Shaping a nanobody against a Rhizobium/Agrobacterium transposase

The binder covers a largely helical face of a transposase from the Rhizobium/Agrobacterium group, along with loop residues near both ends of the target chain. This surface mixes aromatic and small nonpolar side chains with charged ones. All structures and binding outcomes here are computed predictions, and none has been measured.

Target sequence: MLNADIESWALARAHHIVLNEGLNLAKAAQDLDRKRSRSLVYELRKVITAAIVEAHAASFDPDGVQR

Starting nanobody: QVQLQESGGGLVQAGGSLRLSCAASGSFDRIVLMGWYRQAPGKEREFVAGIVGEDFIKYADSVKGRFTISRDNAKNTVYLQMNSLKPEDTAVYYCAVLTISFGGPDDPGVTVRYYWGQGTQVTVSS

The two are predicted to dock like this:
């Protein structure tokens, strides 16, 4: 249920990204699949962006999140 | 555009329970935070409980052990189960949702926005 601290949460989140989105991209690149590689770069960028926003929001201070 | 539908407030005796709900609808790619804040008369708004991502949950010290936050991702709904209510819990409770939306694969744009519910009154009588 609970990641009691940001360090444990961040490690778990990053690990999941590397083992899923990262490895999918590496495989597509190794296979020289250019269309799939472009799509997976976009998917990886999205999940990293979301994770960074999540880490910033974890203070639960709405004034700290810029519009 | 995102709309928040809050429900579940009301009047309850001390020691009682209430369950608040907040359902998010509209256009967004994902919800990155759902949470509850409250504001009592004459006081500043304060954090109550929140969820970031799938599993980063935090509670204010004043509600730990009494309140439980949870969510239903299929319905984009967050809940606050409030047990062992005290008169000090009397406040307007606000749902907050932080969303992220992306441009297309060739568009670097990203939009991050907070949305707030209109508030629901919780009154705990002694």
């Amino acid at each position: 249920m609970l990641n009691a601290d940001i360090e444990s949460w961040a490690l778990a989140r990053a690990h999941h990204i590397v083992l899923n989105e990262g490895l999918n991209l590496a495989k597509a690149a190794q296979d020289l699949d250019r269309k799939r590689s472009r799509s997976l770069v976009y998917e990886l960028r999205k999940v990293i962006t979301a994770a960074i926003v999540e880490a910033h929001a974890a203070s639960f201070d709405p004034d700290g999140v810029q519009r | 555009q995102v709309q928040l539908q809050e429900s579940g407030g009301g009047l309850v005796q001390a020691g009682g329970s209430l369950r608040l709900s907040c359902a998010a609808s509209g256009s967004f790619d994902r919800i990155v935070l759902m949470g509850w804040y409250r504001q009592a008369p004459g006081k500043e708004r304060e954090f109550v409980a929140g969820i970031v991502g799938e599993d980063f949950i935090k509670y204010a010290d004043s509600v730990k052990g009494r309140f439980t936050i949870s969510r239903d991702n299929a319905k984009n709904t967050v809940y606050l189960q409030m047990n062992s209510l005290k008169p000090e819990d009397t406040a307007v409770y606000y749902c907050a949702v932080l969303t992220i939306s992306f441009g297309g694969p060739d568009d670097p744009g990203v939009t991050v926005r907070y949305y707030w519910g209109q508030g629901t009154q919780v009154t705990v009588s002694s």

Numbering runs sequentially along each chain, not by an antibody scheme. Residues belong to the binder unless marked as the target's. At the start, L33, F47, V52, F56 and K58 surround target F60, while CDR3 reaches from target Y42 to V65. Each variant is made from, and compared with, the working design, meaning the best so far.

Q: How does F56Y+F102L+G103D compare with the starting design?

A: It probably underperforms by a wide margin and is dropped. Originally, F56 in CDR2 rests against target I6, W9 and F60, F102 in CDR3 lies on target K46 and T49, and G103 grazes target Y42. The variant cannot be placed reliably, so its contacts offer no explanation.

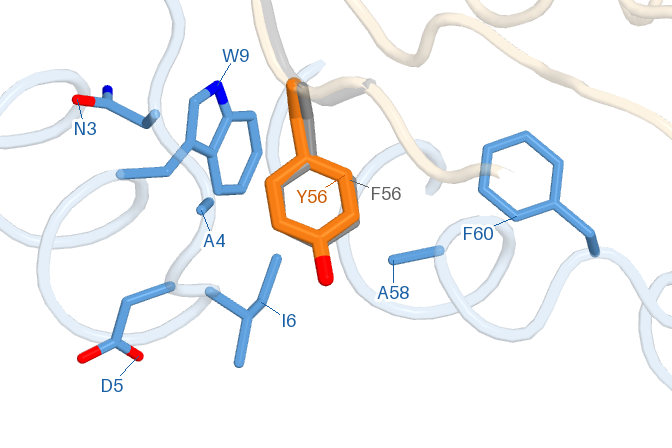
F56Y beside target I6, W9 and F60, with the old side chain gray, the new one orange and target residues blue. In every panel, a dashed line is a polar contact in that particular model; some don't hold up in repeat predictions, and the text doesn't count them.

Q: Does G53H+F56Y+T111D at least match the starting design?

A: Yes, it is predicted to surpass it and becomes the working design. In CDR2, G53 hardly reaches target E54, whereas H53 hydrogen-bonds to it and lies against target R13. Y56 keeps the phenylalanine's contacts, and position 111 stays free of the target. D55 also gains a hydrogen bond to target W9. Histidine's polar ring plausibly suits this charged patch, although its contribution is not isolated. F56Y alone seems unlikely to explain the previous failure.

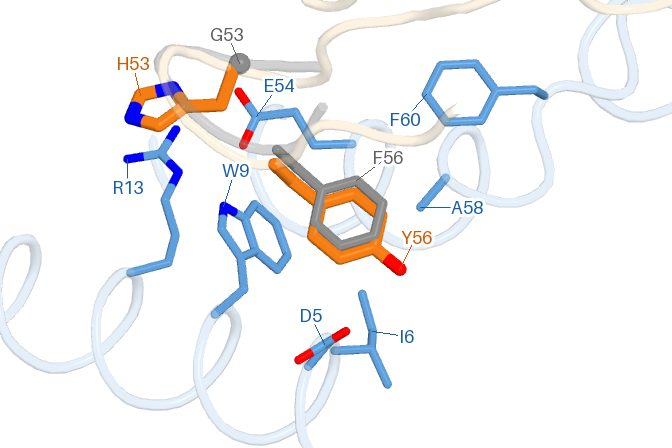
F56Y and G53H with target W9, R13, E54 and F60.

Q: Is binding gained or reduced with L33F+G104Y?

A: Reduced, in the prediction, so the working design stays. L33 in CDR1 touches target A57 and F60, but F33 keeps only F60. Y104 in CDR3 loses the glycine's backbone hydrogen bonds to target Y42 and R45, though G103 picks up the Y42 bond. Framework Y37 also loses its bond to the target F60 backbone. The added bulk may disturb the fit.

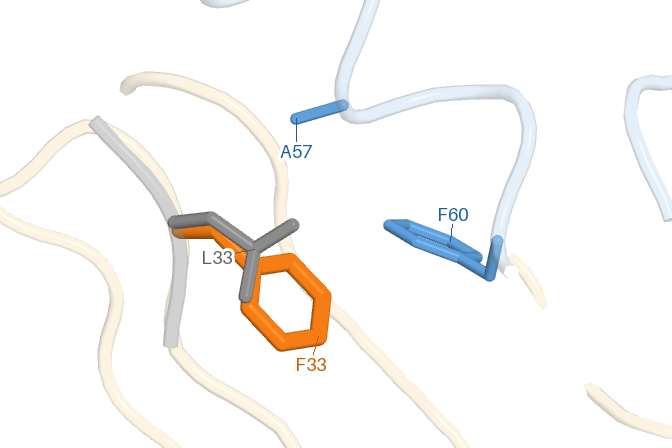
L33F beside target A57 and F60.

Q: Which way does K58Y+P105T+Y114F shift affinity?

A: Downward; affinity likely drops sharply, and none is kept. Beforehand, K58 in CDR2 lies on target F60, while in CDR3 P105 meets target Y42 and R45 and Y114 covers target P62 and V65. No dependable pose emerges, leaving the cause unresolved.

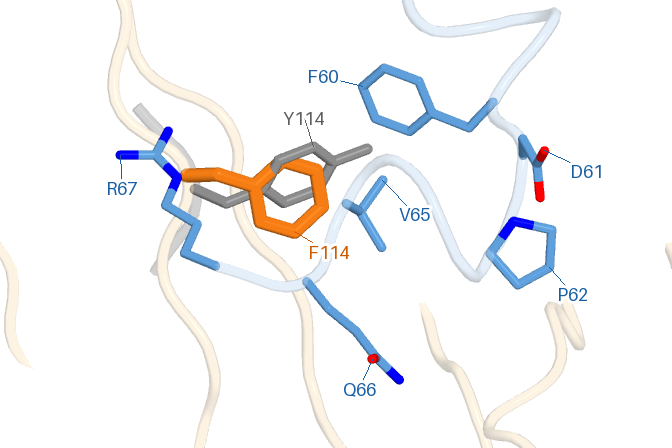
Y114F near target P62, V65 and Q66.

Q: Does K58R+Y114S bind less or more avidly than the working design?

A: More avidly, by prediction, and both mutations are carried forward. R58 retains the lysine's contact with target F60 and adds a hydrogen bond to the target A4 backbone. S114 gives up target V65 but keeps P62, and it hydrogen-bonds to target D63 and Q66. Arginine's branched tip is well suited to backbone carbonyls, and serine's short hydroxyl may fit this polar spot better than a large ring.

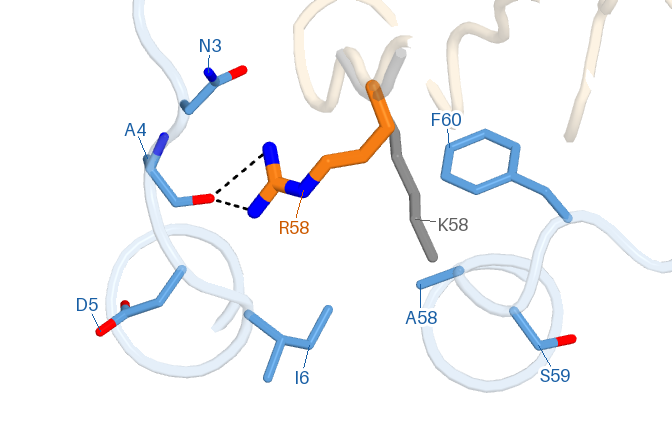
K58R among target N3, A4 and F60.

Q: How does V32A+S101T+D107S fare against the working design?

A: It probably outperforms it and takes its place. A32 in CDR1 only brushes target V53 and E54, where valine sat snugly. In CDR3, neither T101 nor S107 holds a lasting contact, and D107 only skimmed target R45. The gains lie elsewhere: R58 bonds to the target L2 backbone, I100 meets target A50, and V110 meets target T49. The loops may settle better, but the mutated residues' own contacts do not explain the result.

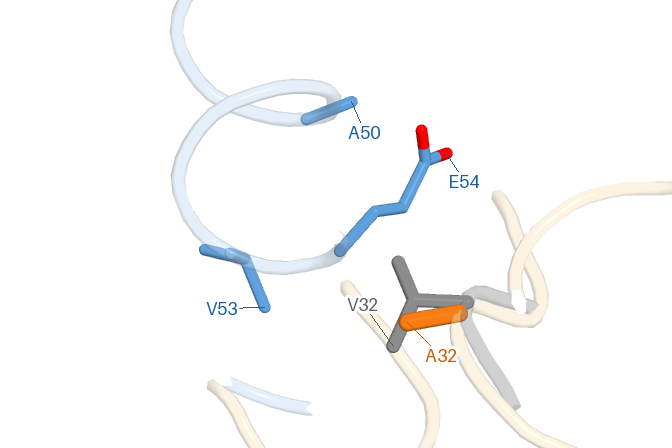
V32A beside target A50, V53 and E54.

Q: Is R58W+P108L at least as good as the working design?

A: No, it is expected to fall far short and is set aside. W58 touches target A58 but loses arginine's bonds to the target L2 and A4 backbone and its contact with target F60. L33 and Y37 also let go of target F60. In CDR3, L108 leans on target R45, which proline hardly reached. A rigid indole probably cannot replace arginine's reach and hydrogen bonding.

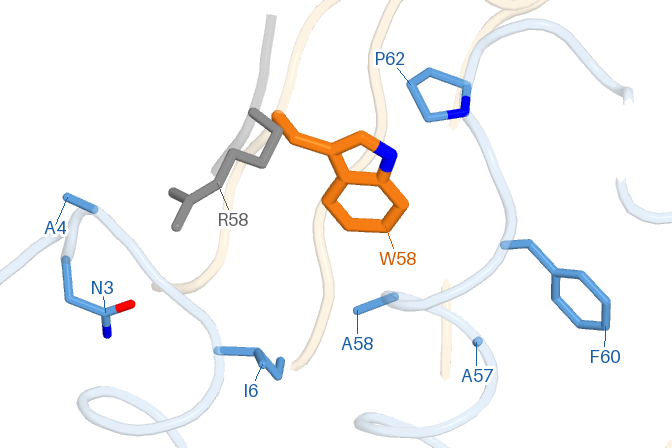
R58W with target A4, A58 and F60.

Q: Does V52A+Y56F+D111E gain or lose binding?

A: It loses a great deal in the model, so nothing changes. V52 in CDR2 nestles among target E54, A57, A58 and F60, whereas A52 merely grazes E54. F56 lacks the tyrosine's contact with target F60, and position 111 remains out of contact. The binder shifts, breaking the hydrogen bonds from Y37 and D55. Since phenylalanine reaches target F60 in the starting design, the smaller side chain at 52 is the likelier cause.

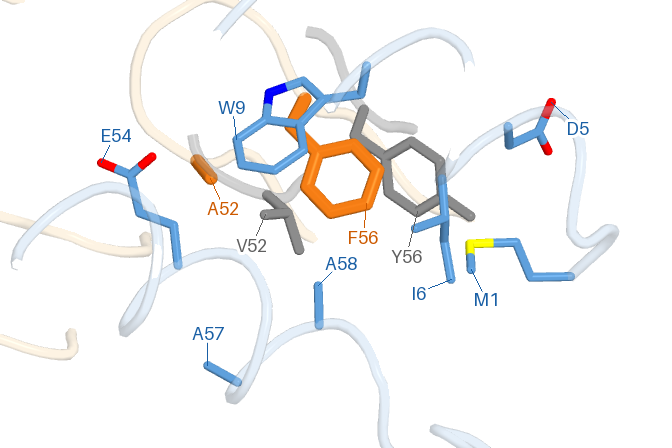
Y56F and V52A with target I6, W9, E54 and A58.

Q: In which direction does H53G+R58K move affinity?

A: Downward, as computed, so H53 and R58 stay. G53 gives up the bond to target E54 and the contacts with target W9 and R13. K58 still rests on target F60 but no longer bonds to the target L2 and A4 backbone. Reverting both supports the value of these polar contacts without separating their shares.

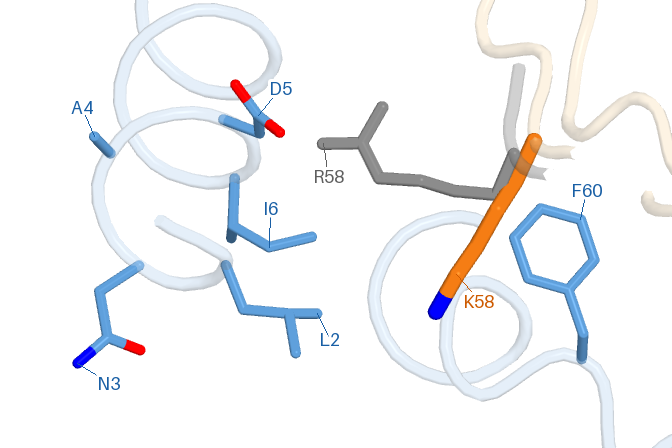
R58K near target L2, A4 and F60.

Q: Would I57V+S114E hold the target less or more tightly?

A: Less tightly, the model suggests, and it is not adopted. V57 in CDR2 makes fuller contact with target L2 than isoleucine does. E114 lies against target V65 and Q66 but loses serine's hydrogen bonds to target D63 and Q66. The pose moves, and Y37 loses its bond to target F60. Glutamate's length and its negative charge near target D63 may both be unfavorable.

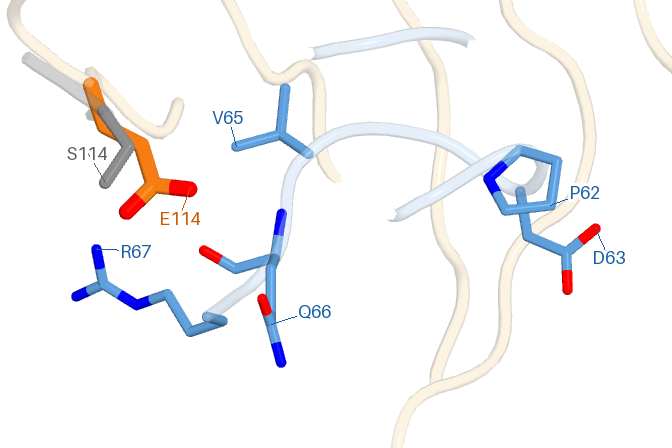
S114E beside target D63, V65 and Q66.

Q: How does I57L+F102W measure up to the working design?

A: It probably underperforms and is left behind. L57 loses isoleucine's faint contact with target L2. W102 stays on target K46 but trades T49 for A50. R58 and G103 lose their hydrogen bonds to target L2 and Y42, respectively. Either change of shape could be unsettling its neighbor.

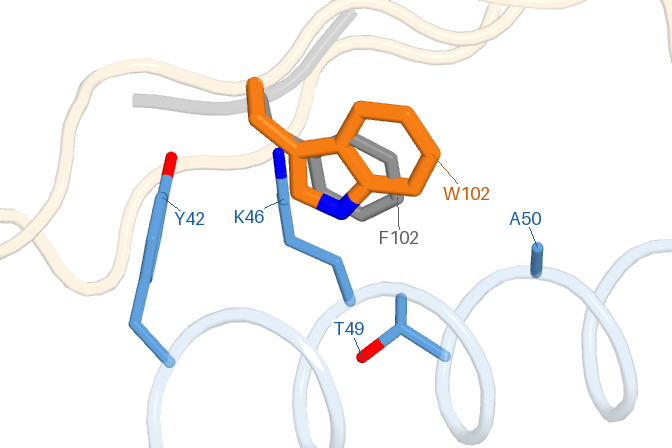
F102W with target K46, T49 and A50.

Q: Can G50P+S114A equal the working design?

A: No, it is predicted to fall short, so neither is retained. P50 in CDR2 presses on target F60, which glycine scarcely meets. A114 keeps target P62 and the backbone bond to target Q66, but without a hydroxyl it loses the side-chain bonds to target D63 and Q66. H53 also slips off target W9. The missing hydroxyl or proline's backbone restriction could be responsible.

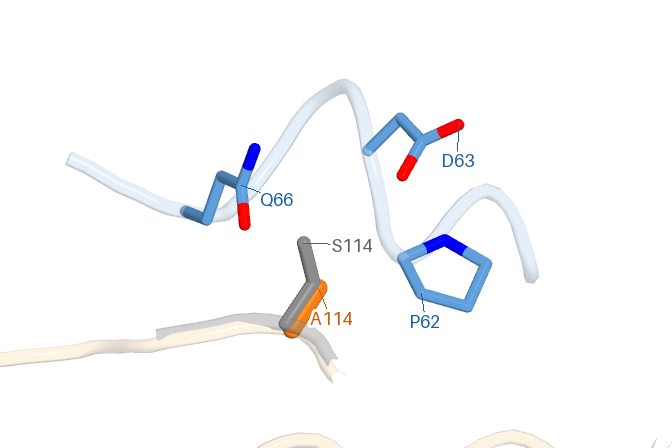
S114A beside target P62, D63 and Q66.

Q: Is binding strengthened or weakened by G103K+G104N?

A: Neither; predicted binding is about the same, and the working design stands. K103 keeps the backbone hydrogen bond to target Y42, and N104 brushes that residue just as glycine does. R58 loses its bond to target L2 with little apparent cost. The CDR3 contact here uses the backbone, which may be why these side chains are tolerated.

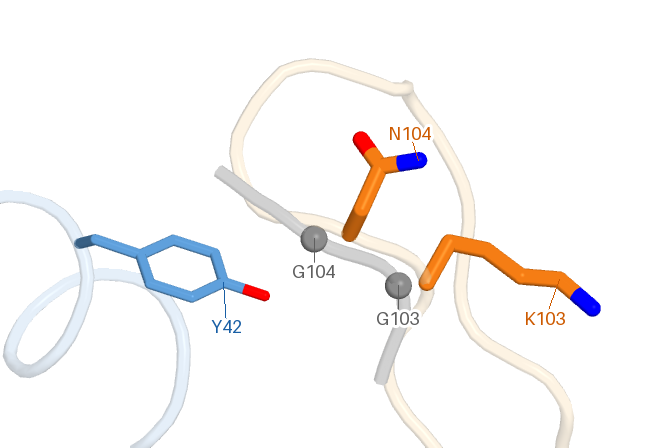
G103K and G104N beside target Y42.

Q: Which way does G50Y+V52W+R113T take affinity?

A: Downward; a large drop is expected, and the variant is discarded. In the working design, G50 and V52 border target F60, and R113 in CDR3 skims target Q66. The variant has no trustworthy pose. Large rings may overcrowd the space around target F60, but there are no contacts to confirm this.

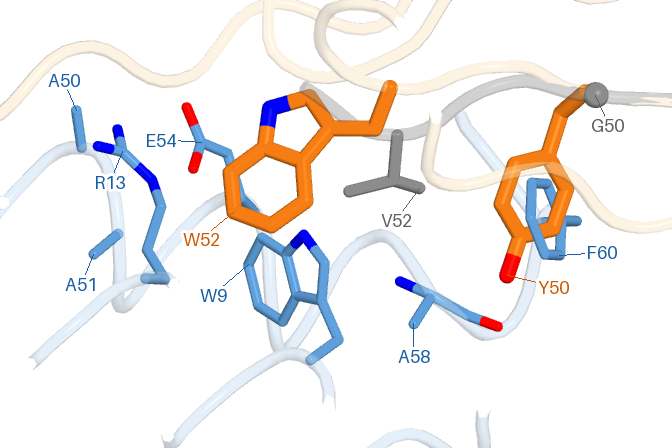
V52W and G50Y laid onto the working design's pose, near target W9, E54 and F60.

Q: Does L98P+S114P bind less or more avidly?

A: Far less avidly, by prediction, so it goes no further. L98 in CDR3 normally rests on target P62 and V65, and S114 bonds to target D63 and Q66. No credible pose is found. Proline lacks a backbone NH and restricts the chain, so it may distort the base of CDR3.

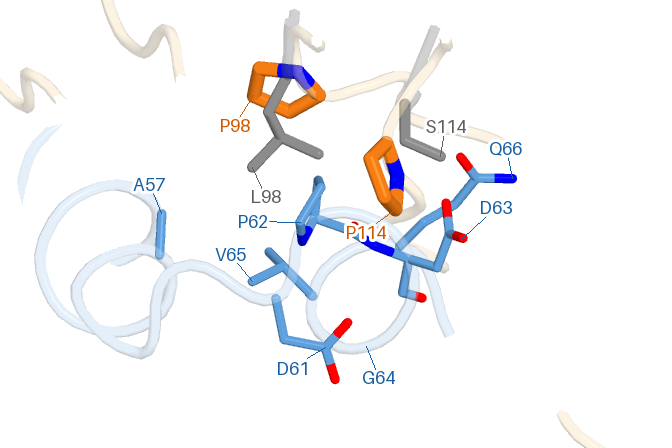
S114P and L98P laid onto the working design's pose, near target P62, D63, V65 and Q66.

Q: How does H53G+G103K+S114Y compare with the working design?

A: It probably underperforms, and the working design is retained. G53 again loses the bond to target E54 and the contacts with target W9 and R13. Y114 keeps target P62 but forfeits serine's hydrogen bonds. K103 loses the target Y42 bond, which G104 takes over. Because G103K is tolerated alongside G104N, the reversions at 53 and 114 are the likelier causes.

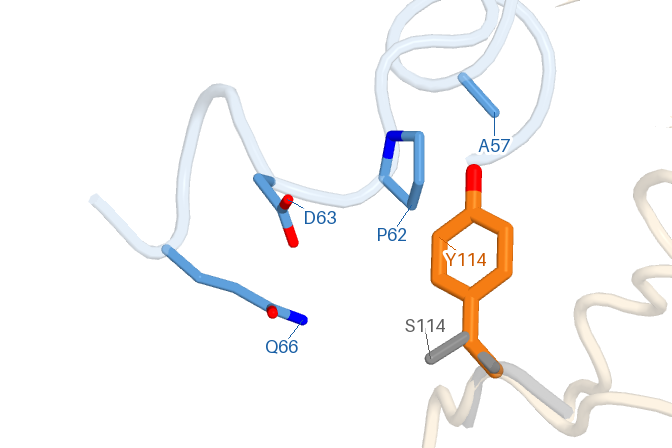
S114Y beside target P62, D63 and Q66.

The best design overall carries V32A+G53H+F56Y+K58R+S101T+D107S+T111D+Y114S. It has a confidently modelled interface and is predicted to bind far better than the start.

Final nanobody: QVQLQESGGGLVQAGGSLRLSCAASGSFDRIALMGWYRQAPGKEREFVAGIVHEDYIRYADSVKGRFTISRDNAKNTVYLQMNSLKPEDTAVYYCAVLTITFGGPDSPGVDVRSYWGQGTQVTVSS

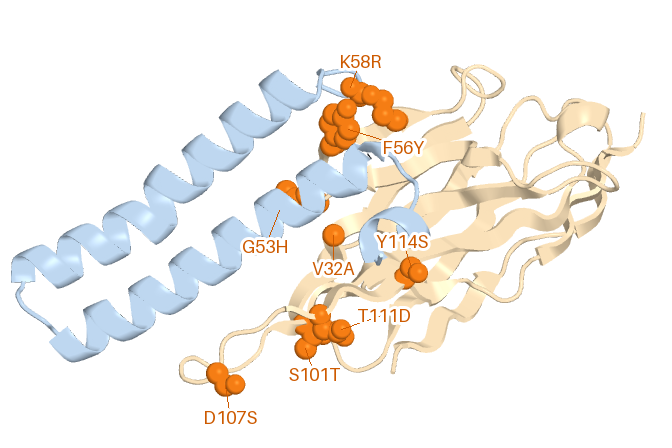
The final complex, with the target pale blue, the binder pale orange and side chains that differ from the start as orange spheres.

The predictions favor a close-fitting nonpolar cradle for target F60 and P62, built from L33, Y37, F47, V52, Y56 and L98, with Y37 also bonding to the target backbone. Along the target helix from K46 to V53, they favor keeping hydrophobic I100, F102, V110 and V112.

Around this core, the preferred designs place specific polar groups: histidine at 53 for target E54, arginine at 58 for the backbone near target A4, and a small hydroxyl at 114 for target D63 and Q66. Positions 103 and 104 appear to accept lysine and asparagine without benefit.

The models argue against larger rings at 33, 50, 52, 58 and 102, shrinking V52, glutamate at 114, and proline at 50, 98 or 114. Every variant combines mutations, so these preferences for individual positions remain inferences.